# Tuning an antibody against a ribonuclease P protein

The target is the protein component of ribonuclease P, the enzyme that trims precursor tRNAs, from Microbacteriaceae. The site consists mostly of loops, mixing charged and hydrophobic side chains.

Target sequence: MLAKANRLVRADDYRRLVRRGHRVATPHAVVYIAHSDDLRSPRFGFIVAKTVGIAADRNLVRRRLKALSFMAMSGVPAGTEIVIRALPGSAQAGWDILRSEIWDVLSGGVTRK

Starting antibody Fv: VH: QVQLVQSGAEVKKPGSSVKVSCKASGYTFTDYSMHWVRQAPGQGLEWIGYIYPDDGETEYNQKFKDKATITADESTNTAYMELSSLRSEDTAVYYCARLTKTGGYWGQGTLVTVSS VL: DIQMTQSPSTLSASVGDRVTITCSASSSVSLLHWYQQKPGKAPKLLIYTATNLASGVPARFSGSGSGTEFTLTISSLQPDDFATYYCHQLDNTPFTFGQGTKVEVK

Folding the sequences together gives this model.
């Protein structure tokens, strides 16, 4: 489970990541990545809007993205900040597709910058 | 210029506790995590944990999770580390450090000696 | 945890020698610093992010490597350089150090 210390919670942080972060799009998600000079542990934020589906769909996608972020965290260096925005279709894509998309982004060179 | 000034040396008995302070100046205290590192006599360096003073977030090396408590006081720009249930193997120099991707600024170290 | 292993543990050298210290990581790291420490003193940053010379550090110090293998080089050892050197990874907590390399007078 993704710990509270690894969560982006402030609206200003979400806005900064969406506006200024490096953007990587996949079929079912957009990932925003920024790097700070400070070395606190990686932090993740999640945007799952009503365009994803009904509340049950949004809750499912949110849980999956949190789990994937937790699994990938050891490969993401300190000082990295990440926001994952779910896209329409993400609730129907299934676990394996979402996992491969998110894993490819989080394990790539963009997080190692 | 960044400066970290630590409290003075301590001599303690086993079973007691100690609180080491680290006063920061020359930068915005709340913008950076403050780290603690120990060095036992004749030994290498071990990372203990950090605090991010803005929100009080801490992370600990699992080895020290039940030994060390890291806190910060924004009003005085001071970080603290408390060591509990002291044992002779806790004898070491304890450093505070502001560690970043492009820098590392260290306090002068605080010797904590635990002896009966 | 990422283990950092330095080689050698102790190195005897003379003034003027080229000194090479290596550091191996158990998994790939991108954020690696090199420190110099003299007895009774705090560590002093020499190299940040594997290759970048820290402010005020003499140009005879250089860092190289990436991934899991890193090297600190002193091109011509000076009397002030007899000290212990540590590598330090800052990719993932716990932020582990190498065990140190003591450079001493031959």

Antibody residues carry a VH or VL prefix and are numbered sequentially along each chain; unprefixed residues are the target's. Each trial makes one or two swaps in the incumbent, the best design so far. All structures, gains, losses and ties here are computed, not measured.

## Trial 1

VH H35 grazes L39, and VL L31 grazes L39 and A78. Would VH H35M + VL L31W strengthen the antibody's grip?

Result: No, predicted binding stays roughly level, and the incumbent remains. The antibody docks differently, with VL W31 against T51, G53 and I54, so the tie says little about the original site.

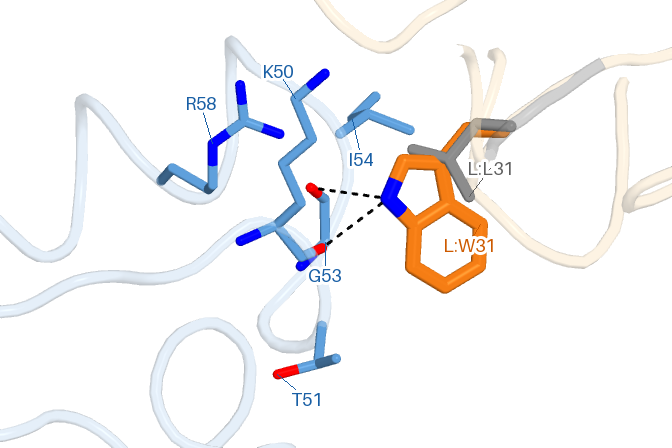
VL L31W (old side chain gray, new orange) with target K50, T51, G53 and I54 (blue), the old binder overlaid on the new pose. In every panel, a dashed line is a polar contact in that particular model; the discussion ignores those that don't recur across predictions.

## Trial 2

VH D55 forms a salt bridge with R40. What is the expected affinity change for VH D55Q?

Result: A large decrease, with no reliable pose. Glutamine lacks the negative charge that probably helps hold R40 in this binding arrangement.

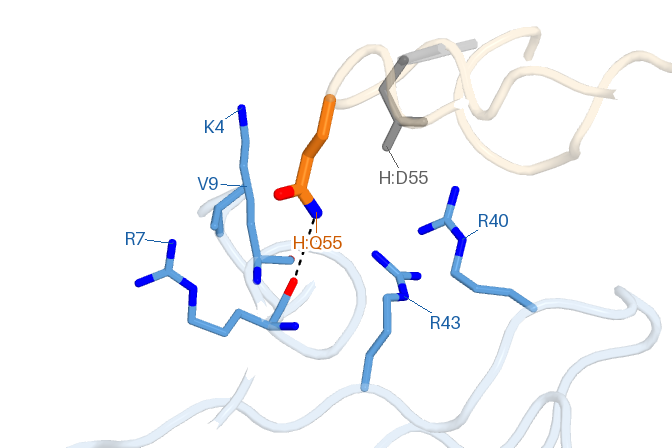
VH D55Q with target K4, R7, R40 and R43.

## Trial 3

VL S30 brushes R112, and VL L90 rests against L39. How would VL S30N + VL L90Y change engagement with the target?

Result: Predicted engagement weakens, and the pose is uncertain. Tyrosine may crowd L39, but this pairing cannot assign blame.

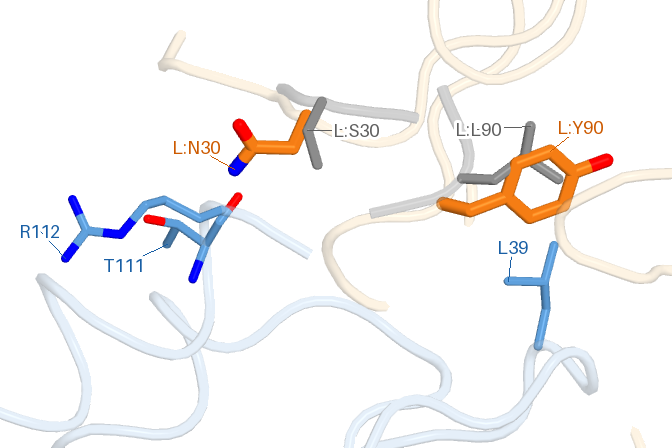
VL S30N + VL L90Y with target L39, T111 and R112.

## Trial 4

VH L99 lightly touches D38 and L39. Does VH L99Y help or hurt?

Result: It hurts predicted binding badly. No dependable pose emerges, though a plausible explanation is that the ring needs more room than this position offers.

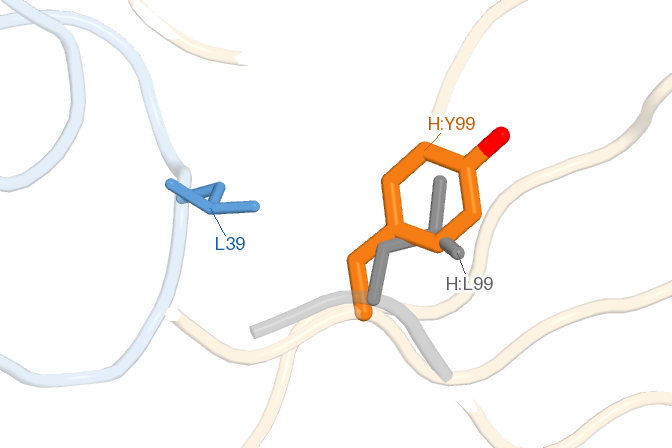
VH L99Y with target L39, overlaid on the earlier pose.

## Trial 5

VL S30 just reaches R112. Would VL S30N alone strengthen the grip?

Result: No, the modelled grip weakens. The asparagine finds no lasting partner, and VH K101 trades contacts with D37 and L39 for a bond to A78, suggesting a subtle resettling. This swap could explain some of trial 3's loss.

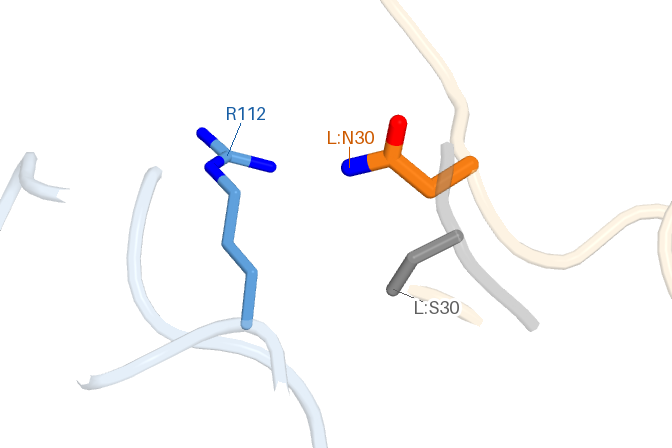
VL S30N with target R112.

## Trial 6

VL F95 lies against L39 and A78. What is the expected affinity change for VL F95Q?

Result: A large decrease, without a trustworthy pose. Polar glutamine is probably a poor cover for these hydrophobic residues.

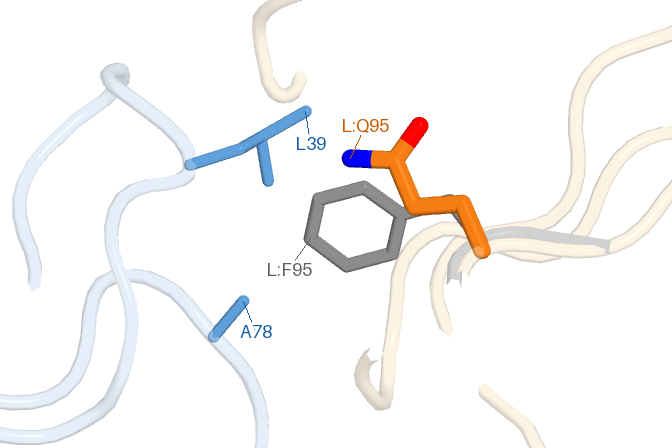
VL F95Q with target L39 and A78, overlaid on the earlier pose.

## Trial 7

VH D31 skims D38, while VH D55 pairs with R40. How would VH D31Y + VH D55P change engagement?

Result: Predicted engagement is about unchanged, so the incumbent stays. The antibody sits differently, with VH Y31 on Q92 and VH P55 near L60 and R64. The tie therefore does not show that the original pose can spare its salt bridge.

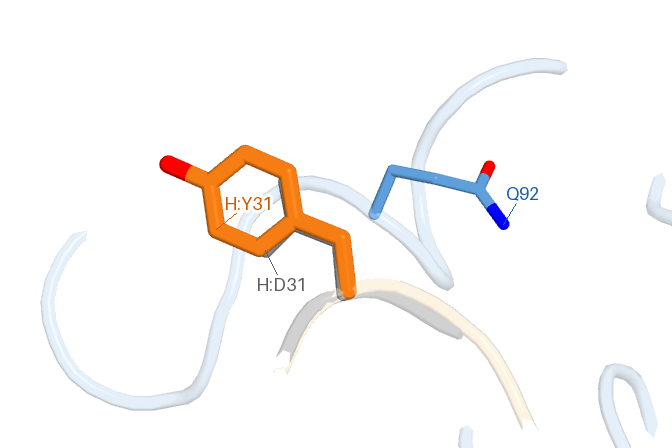
VH D31Y with target Q92, the old binder overlaid on the new pose.

## Trial 8

VH E57 contacts A5 and forms a salt bridge with R40; VL T93 has no consistent partner. Does VH E57T + VL T93L help or hurt?

Result: It helps predicted binding greatly, and both swaps enter the incumbent. VH T57 hydrogen-bonds to R40 and fits against K4 and A5, while VL L93 brushes S41. The shorter threonine may fit more snugly, but neither swap can be credited alone.

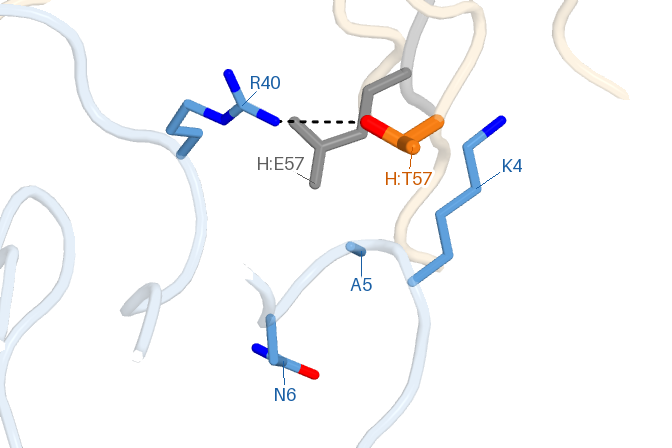
VH E57T with target K4, A5, N6 and R40.

## Trial 9

VH Y50 leans on R40 and hydrogen-bonds to S41; VL L31 grazes L39 and A78. Would VH Y50L + VL L31M strengthen the grip?

Result: No, the predicted grip is far weaker. The pose shifts, and although VL M31 meets L39, VH L50 has no stable contact. Losing tyrosine's ring and hydroxyl is a plausible cause, though not isolated here.

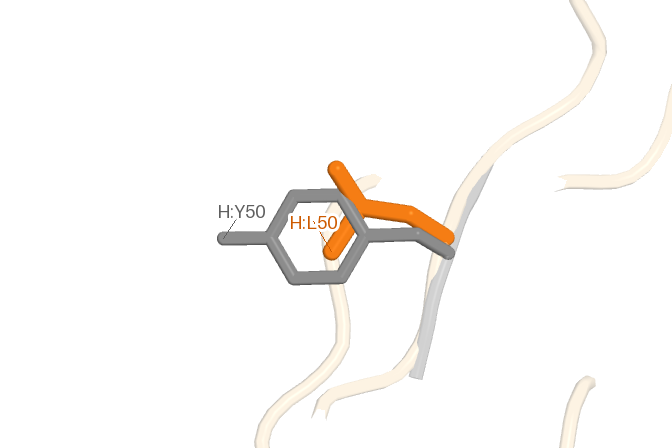
VH Y50L, the old binder overlaid on the new pose.

## Trial 10

VH Y32 sits against D38. What is the expected affinity change for VH Y32F?

Result: None to speak of, and the incumbent keeps tyrosine. Phenylalanine makes the same contact, suggesting the hydroxyl adds little.

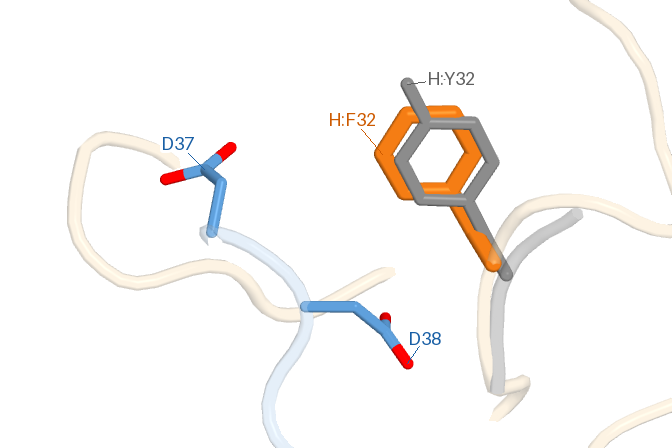
VH Y32F with target D37 and D38.

## Trial 11

VH T57 touches K4 and A5 and hydrogen-bonds to R40. How would VH T57L change engagement?

Result: Computed engagement weakens. Leucine retains only the A5 contact, and VL D91 loses its salt bridge to R112. A small hydrogen-bonding side chain seems to suit this spot better.

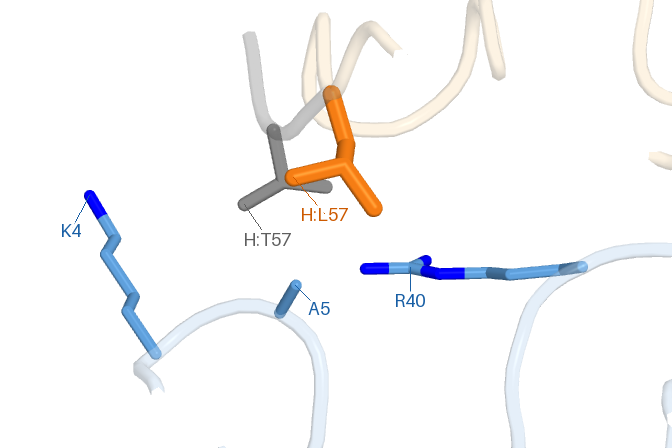
VH T57L with target K4, A5 and R40.

## Trial 12

VH Y52 rests on R40, and VH T102 hydrogen-bonds to D37 through backbone and side chain. Does VH Y52F + VH T102I help or hurt?

Result: It sharply hurts predicted binding. VH F52 still meets R40, but VH I102 touches D37 without bonding to it. Depriving that carboxylate of polar partners is the likelier cause, although either swap could contribute.

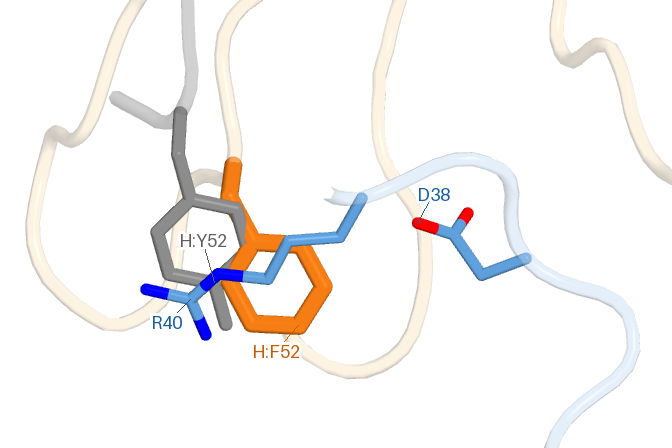
VH Y52F with target D38 and R40.

## Trial 13

The ring of VH Y52 lies against R40. Would VH Y52H strengthen the grip?

Result: Yes, predicted binding strengthens, making this the new incumbent. Histidine keeps the R40 contact and adds a hydrogen bond to D38, while VH H35 gains one to the L39 backbone. The compact polar ring apparently serves both packing and bonding.

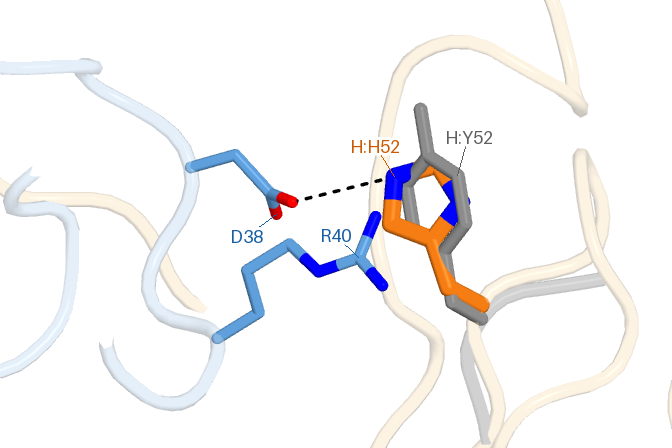
VH Y52H with target D38 and R40.

## Trial 14

VH S33 hydrogen-bonds to D38 through both backbone and hydroxyl. What is the expected affinity change for VH S33I?

Result: A large decrease. Isoleucine keeps the backbone bond and presses against D38, L39 and R40, but the hydroxyl's bond disappears, as does VH D54's salt bridge to R10. Extra bulk seems a poor trade for a well-placed polar group.

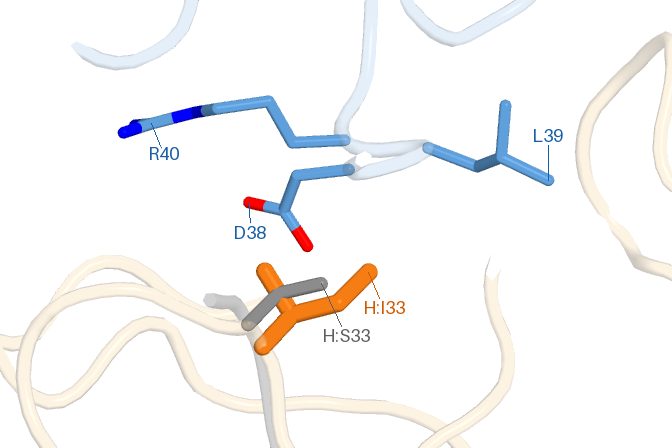
VH S33I with target D38, L39 and R40.

## Trial 15

VH Y32 contacts D38, and VH H35 bonds to the L39 backbone. How would VH Y32N + VH H35Y change engagement?

Result: Modelled engagement weakens greatly. VH Y35 preserves the bond, but VH N32 hardly reaches D38, and VH K101 and VH T102 lose hydrogen bonds to D37. Together, the swaps may dislodge that antibody loop.

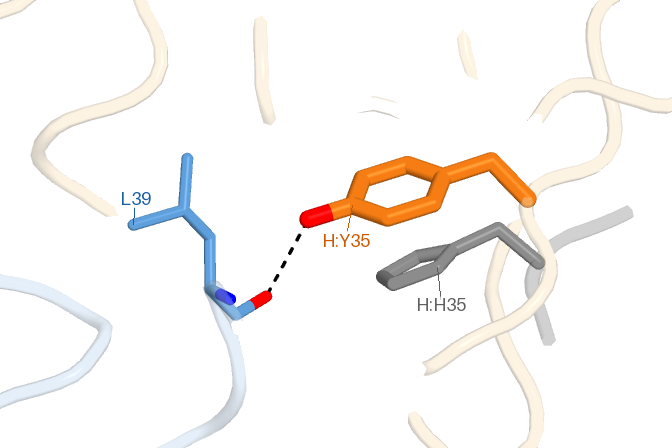
VH H35Y with target L39.

## Trial 16

VH H52 engages D38 and R40, and VL N92 hydrogen-bonds to the backbone of S74 and V76. Does VH H52Y + VL N92E help or hurt?

Result: It hurts predicted binding severely. VH Y52 loses the D38 bond, undoing trial 13, and VL E92 has no steady partner. Glutamate cannot donate hydrogen bonds as asparagine does, which probably deepens the loss.

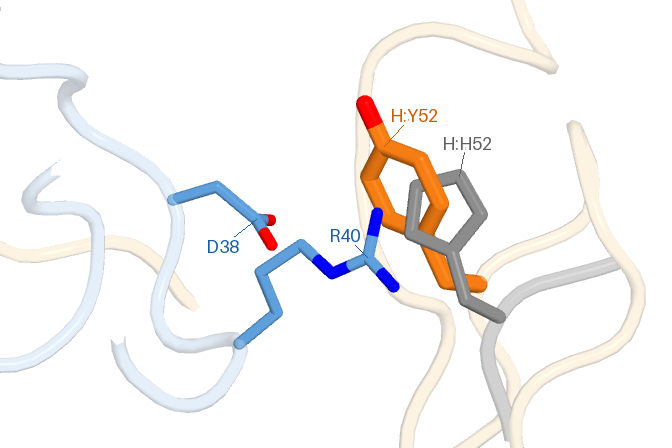
VH H52Y with target D38 and R40.

## Trial 17

VH Y50 holds R40 and S41, while VH T57 meets K4, A5 and R40. Would VH Y50W + VH T57R strengthen the grip?

Result: No, the predicted grip weakens greatly. In a shifted pose, VH W50 contacts L39 and VH R57 keeps only A5. Both lose their hydrogen bonds to the target, perhaps through bulk or arginine's repulsion by K4 and R40.

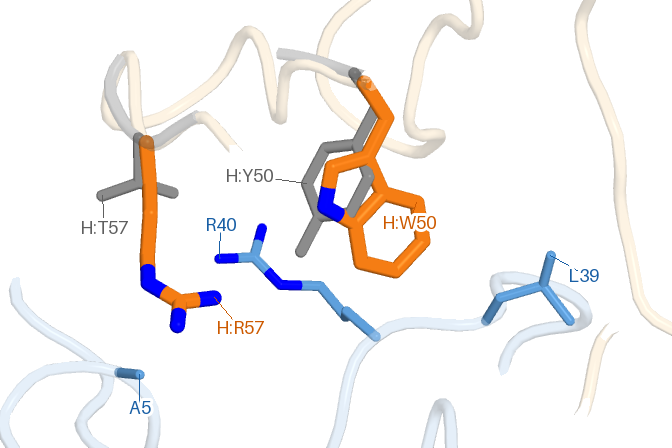
VH Y50W + VH T57R with target A5, L39 and R40, the old binder overlaid on the new pose.

## What this target wants

The best design carries VH Y52H + VH E57T + VL T93L. It has a confidently modelled interface and is predicted to bind far better than the start.

Final sequence: VH: QVQLVQSGAEVKKPGSSVKVSCKASGYTFTDYSMHWVRQAPGQGLEWIGYIHPDDGTTEYNQKFKDKATITADESTNTAYMELSSLRSEDTAVYYCARLTKTGGYWGQGTLVTVSS VL: DIQMTQSPSTLSASVGDRVTITCSASSSVSLLHWYQQKPGKAPKLLIYTATNLASGVPARFSGSGSGTEFTLTISSLQPDDFATYYCHQLDNLPFTFGQGTKVEVK

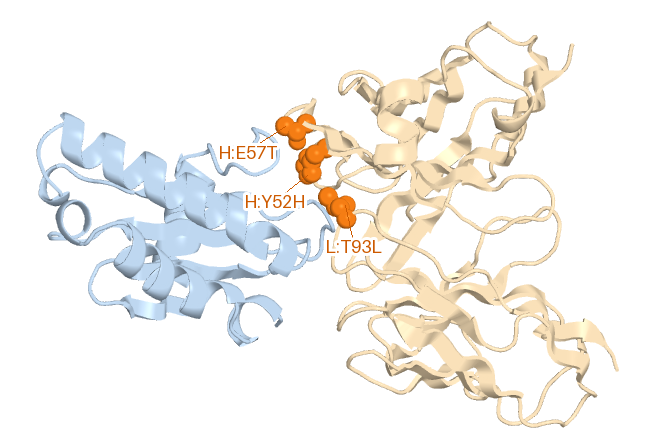
The final complex, with the target pale blue, the binder pale orange and the swapped side chains as orange spheres.

The predictions favor a binder built around the target loop from D37 to S41. Its aspartates call for hydrogen-bond donors: VH T102 and the VH K101 backbone for D37, and small VH S33 and compact VH H52 for D38. L39 suits hydrophobic cover from VL L90 and VL F95, with VH H35 bonding to its backbone.

Around R40, the models favor acidic VH D55, short polar VH T57 and the ring of VH Y50, whose hydroxyl reaches S41. At the edges, VH D54 pairs with R10, and the amide of VL N92 bonds to the backbone of S74 and V76.

The predictions argue against adding bulk at VH 33 or VH 99, putting asparagine at VL 30, making VL 95 polar, or replacing hydrogen-bonding side chains with hydrophobic ones.